# Design review: a minibinder against a Streptococcus iniae isochorismatase family protein

This site on the Streptococcus iniae isochorismatase family protein posed a mixed chemical problem: a binder had to satisfy strand backbones and cover hydrophobic side chains while accommodating nearby acidic and basic residues. All structures and effects described here are computational predictions, untested by experiment.

Target sequence: MLEINRDSALEDFNARIDLYRKKDKNIIFIQHNDLSLKNGTPEWKIDERLHLNKNDLCIQKTHANAFYKTDLLNKLIDKNTKSIEFCGAQTEYCVNATVEFAFGLGFDNFMKKGHTSTENNEFLSAQKTVEYFENNIWNNRFLKIID

Starting binder, 75 residues: VSSDVPPDGRLVIDSISLKEALRFLQRVANGESEEAVARGDRLADRYERELGPEELRRVNARYFAEYLEVQRRLR

The binder initially threaded a strand between two target strands and laid its third helix across the adjoining surface. Each candidate introduced substitutions into the working design, the best binder up to that point.

## Phe64→Tyr

This substitution was predicted to be harmful. In the third helix, binder Phe64 had rested against target Phe29, where an added hydroxyl may have lacked a hydrogen-bond partner. The candidate could not be placed reliably.

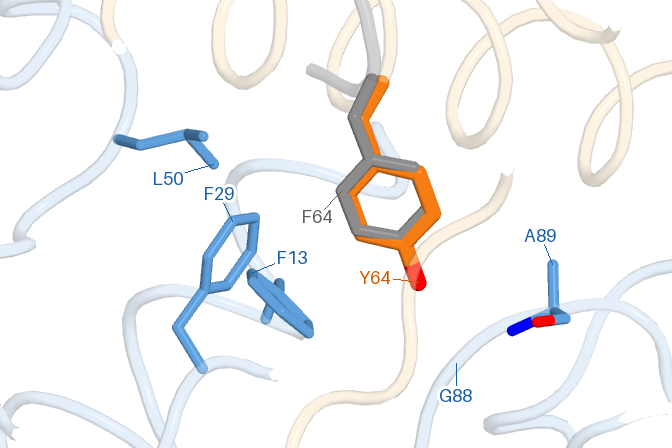
Phe64→Tyr, with the old side chain gray, the new one orange, and target residues including Phe13, Phe29 and Leu50 blue. Here and below, any dashes link polar atoms that lie close in one sampled model; only those that persist from model to model count as bonds in the text.

## Leu18→Ser

Serine here was predicted to weaken binding. Binder Leu18, in the first helix, had only grazed target His32, so its contacts did not explain why the pose became uncertain.

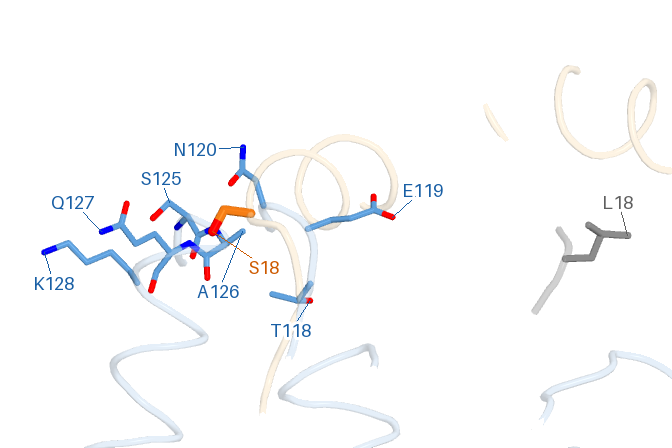
Leu18→Ser overlaid on the earlier pose, with target Thr118, Glu119 and Gln127.

## Asp14→Tyr, Ile16→Tyr and Gln71→Arg

Together these were predicted to be harmful. The binder's strand residue Asp14 had formed a salt bridge with target Lys61 and a hydrogen bond with target Thr98. Binder Ile16, in a loop, had touched target Ala89, and helical Gln71 had bonded to the target's Thr118 backbone. Lost charge pairing or added bulk could explain the absence of a dependable pose.

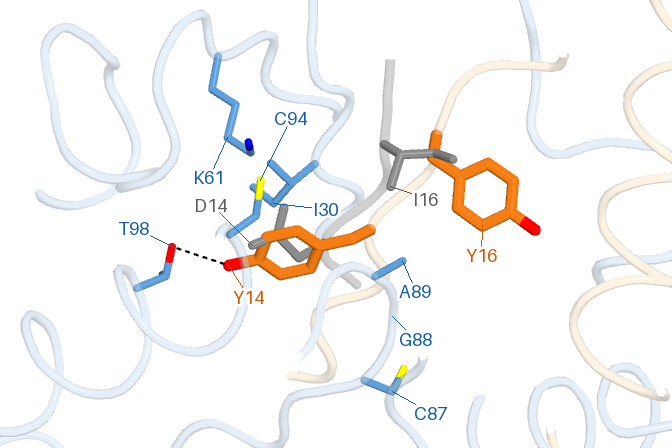
Asp14→Tyr and Ile16→Tyr, with target Lys61, Ala89 and Thr98.

## Arg10→Met and Leu68→Tyr

Weaker binding was predicted for this pair. Methionine removed a strand charge near target Lys25, but also the group that bonded to the target's Lys79 backbone. Tyrosine enlarged a helix residue that had met target Phe13. With no clear pose, neither could be singled out.

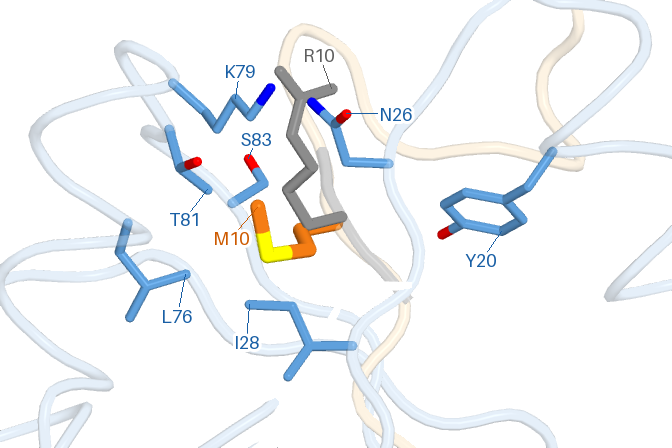
Arg10→Met, with target Leu76, Lys79 and Thr81.

## Val5→Ala and Lys19→Arg

This pair was predicted to strengthen binding greatly and was carried forward. In the binder's first helix, Lys19 had scarcely reached target Asp34, whereas arginine formed a salt bridge with it. Alanine gave up the loop valine's contacts with target Leu19, Tyr20 and Lys23, and binder Asp8 lost its backbone pairing. The salt bridge seemed the likelier benefit, although it was not isolated.

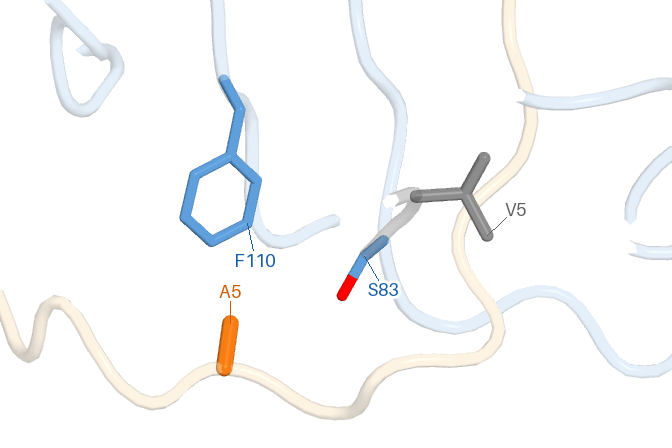
Val5→Ala, with the old binder overlaid on the new pose, and target Ser83 and Phe110.

## Asp4→Arg

The charge reversal was predicted to be harmful. The binder's loop aspartate had no consistent partner, and arginine only brushed target Ile146. Packing against target Leu10 passed from binder Leu68 to Ala65. These small differences left the result unexplained.

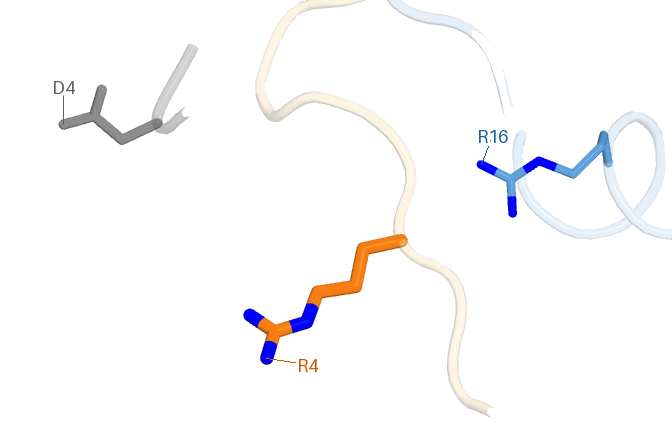
Asp4→Arg, with the old binder overlaid on the new pose, and target Arg16.

## Glu69→Trp and Arg75→Tyr

Binding was predicted to weaken sharply. Binder Glu69, in the third helix, had touched target Leu10 and paired with target Arg49, a salt bridge tryptophan cannot make. Removing the terminal arginine's charge from beside target Arg6 apparently did not compensate, and no reliable pose emerged.

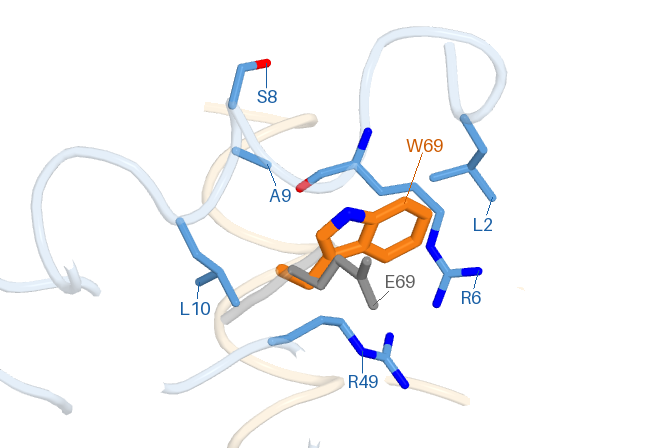
Glu69→Trp, with target Leu10 and Arg49.

## Ile13→Lys and Arg75→His

These were predicted to be very harmful, leaving the placement unresolved. The binder's strand residue Ile13 had nestled among target Phe13, Ile17, Ile27, Phe29 and Cys87. Burying a charge there was probably costly, though the terminal histidine may have contributed.

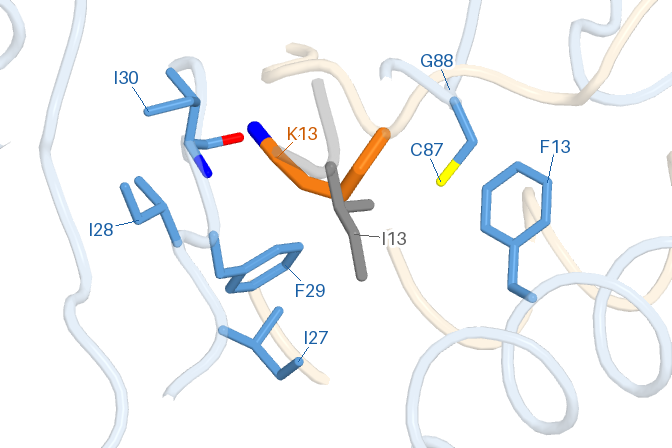
Ile13→Lys overlaid on the earlier pose, with target Phe13, Ile27 and Phe29.

## Ser3→Asp and Ile16→Glu

The two loop substitutions were predicted to weaken binding substantially. Binder Ser3 had made no lasting contact, while Ile16 had lain against target Ala89 and Gln90. No convincing complex emerged, perhaps because a carboxylate suited that packing site poorly.

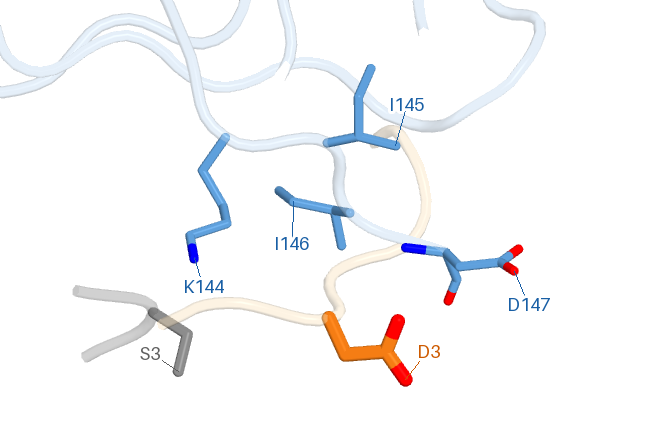
Ser3→Asp overlaid on the earlier pose, with target Lys144 through Asp147.

## Arg62→Phe

This substitution was predicted to be helpful and joined the working design. In the third helix, binder Arg62 had made only glancing contact with target Asp47 and Arg49. Phenylalanine packed against that Arg49, and its backbone hydrogen-bonded to it. A neutral ring plausibly made a better neighbour for arginine than another positive charge.

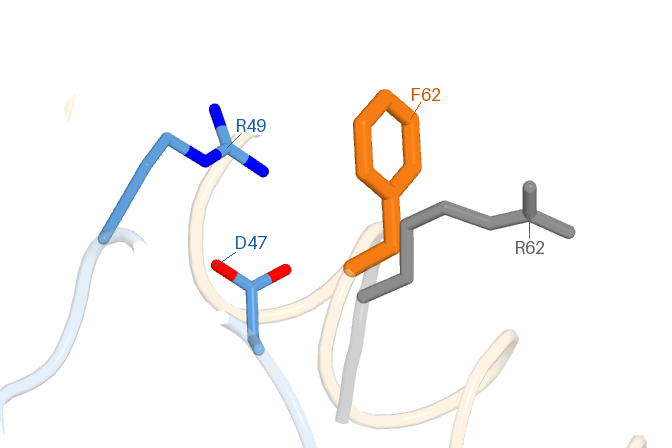
Arg62→Phe, with target Asp47 and Arg49.

## Asp4→Arg with Phe62 present

In this background, the reversal was predicted to be very harmful. The binder's Asp4 backbone now bonded to target Arg16, so arginine could have brought like charges together. The candidate's pose was too uncertain to confirm this.

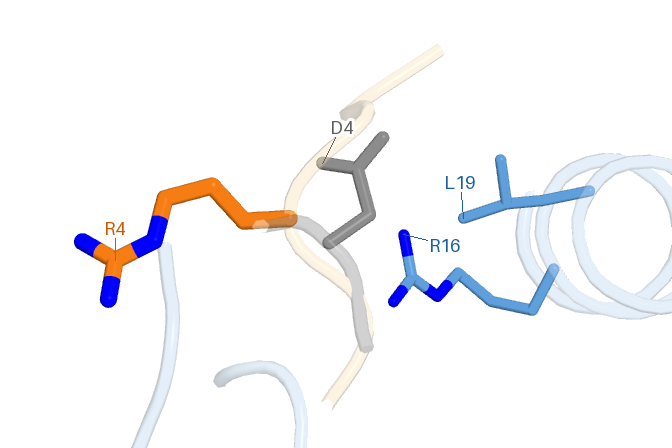
Asp4→Arg, with target Arg16 and Leu19.

## Leu11→Ala and Ala61→Ser

Much weaker binding was predicted, with no settled pose. On the strand, binder Leu11 had filled the space among target Arg16, Ile17, Tyr20, Ile27 and Glu85. Alanine probably left a cavity, while serine added polarity where the third helix met target Ile46.

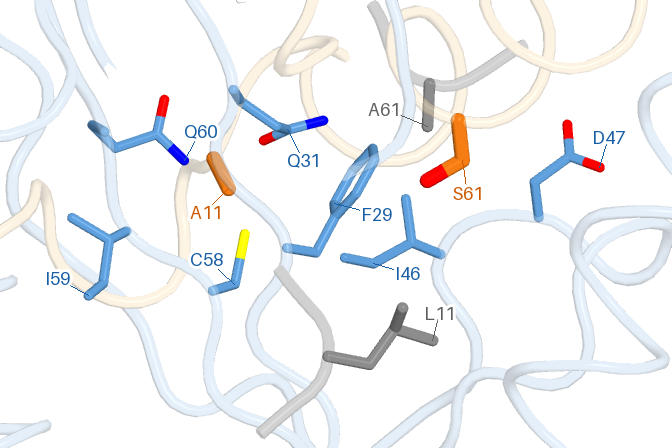
Leu11→Ala and Ala61→Ser overlaid on the earlier pose, with target Phe29, Gln31 and Ile46.

## Ile13→Met, Glu20→Asp and Glu66→Lys

This combination was predicted to be strongly harmful and could not be positioned with confidence. Methionine may have fitted the strand's hydrophobic pocket less well than branched isoleucine. Lysine replaced the third helix's salt bridge to target Arg49 with likely repulsion. Binder Glu20, in the first helix, had only skimmed target Tyr93.

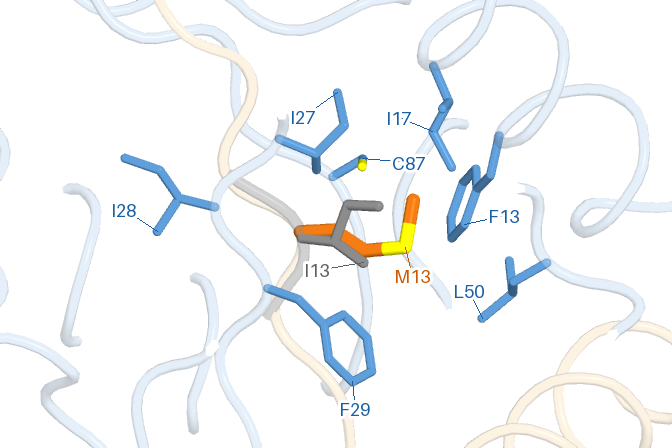
Ile13→Met, with target Phe13, Ile17, Phe29 and Cys87.

## Ala5→Val, Arg10→Asp and Gln71→Ala

These were predicted to strengthen binding, and all were kept. Binder Arg10 had sat near the like charges of target Lys25 and Lys79; aspartate instead hydrogen-bonded to target Asn26 and Thr81. Alanine had touched only target Tyr20, while the restored valine also reached Leu19 and Lys23. Binder Asp8 and Leu11 gained backbone pairing, whereas Ala71 lost glutamine's bond to target Thr118. Better charge matching and loop packing may both have contributed.

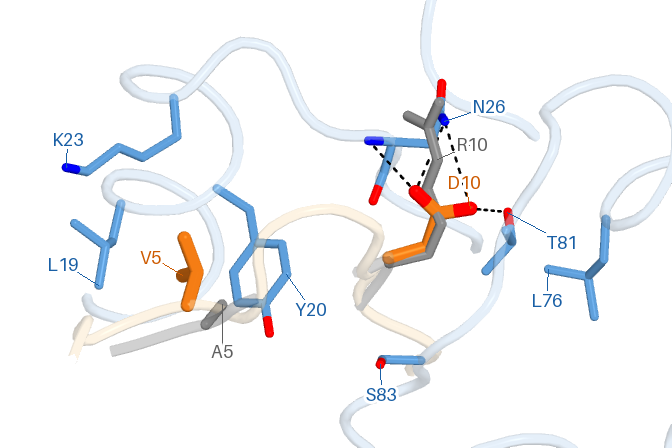
Arg10→Asp and Ala5→Val, with target Leu19, Tyr20, Lys23, Asn26 and Thr81.

## Val5→Ser, Asp10→Tyr and Leu56→Met

This set was predicted to weaken binding severely. The pose shifted, and binder Tyr10 took over the pocket around target Ile17, Tyr20 and Ile27 that binder Leu11 had occupied, suggesting that the strand had slipped. Serine lost valine's loop packing, and methionine lost the helical leucine's faint contacts around target Leu35.

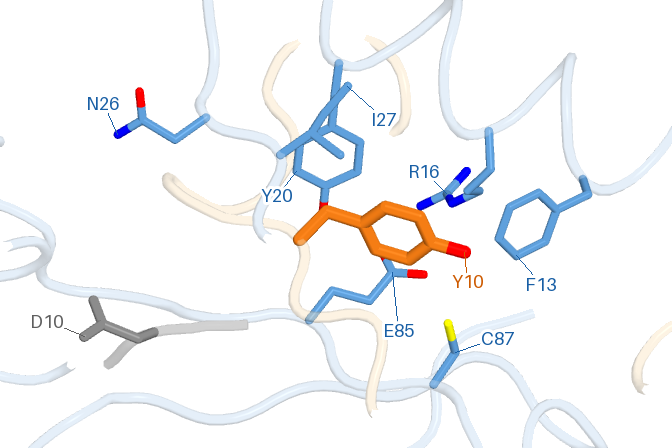
Asp10→Tyr, with the old binder overlaid on the new pose, and target Arg16, Tyr20, Asn26 and Ile27.

## Leu11→Asn and Tyr67→Asn

The pair was predicted to be highly harmful and gave no trustworthy pose. A polar amide probably suited binder Leu11's pocket poorly. In the third helix, asparagine was likely too short to keep tyrosine's packing against target Ala89 and hydrogen bonds to target Gln90 and Glu119.

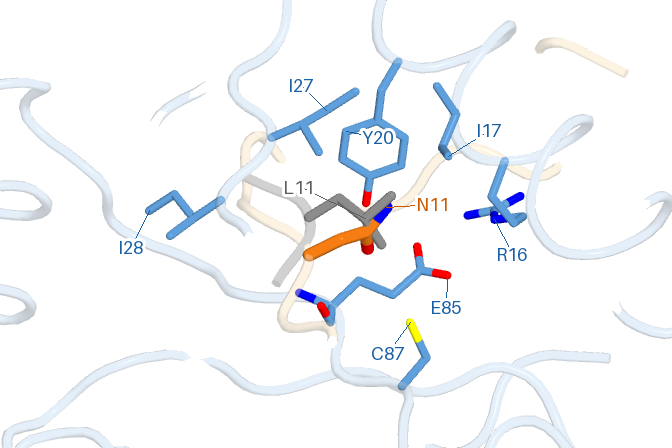
Leu11→Asn, with target Ile17, Tyr20 and Ile27.

## The resulting design

The best design overall carried Arg10→Asp, Lys19→Arg, Arg62→Phe and Gln71→Ala, and was predicted to bind far better than the start.

Final sequence: VSSDVPPDGDLVIDSISLREALRFLQRVANGESEEAVARGDRLADRYERELGPEELRRVNAFYFAEYLEVARRLR

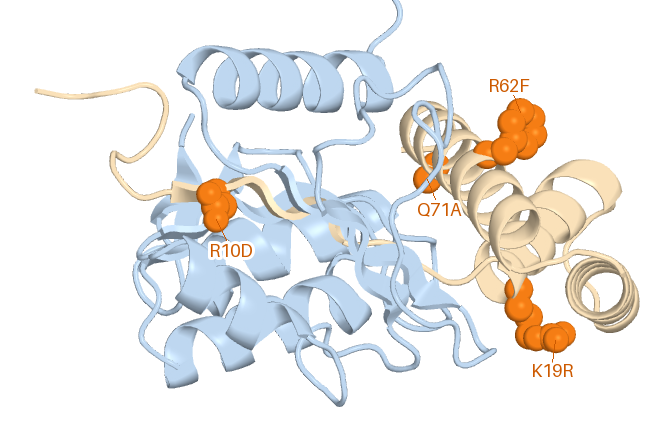
The final complex, with the target pale blue, the binder pale orange and side chains differing from the start as orange spheres.

## What the predictions favored

The predictions favored a binder strand paired with target backbone on both sides, with aliphatic Leu11, Val12 and Ile13 flanked by aspartates: Asp10 for target Asn26 and Thr81, and Asp14 for target Lys61. Nearby, they favored compact hydrophobic residues at binder positions 5 and 16, and arginine at 19 facing target Asp34. On the binder's third helix, the preferred arrangement set Phe62 and Glu66 against target Arg49, kept Phe64 and Leu68 nonpolar, and retained Tyr67 and Glu69 for hydrogen bonding.

Arginine at binder position 4, serine at 18 and tyrosine at 64 were each disfavored alone. Candidates also fared poorly when they shrank the strand's hydrophobic core or made it polar, put tyrosine at binder positions 10 or 14, or removed the acids at 66 or 69. Those cautions, like the preferences for Val5, Asp10, Ile16 and Arg19, came from combined substitutions and were less certain position by position.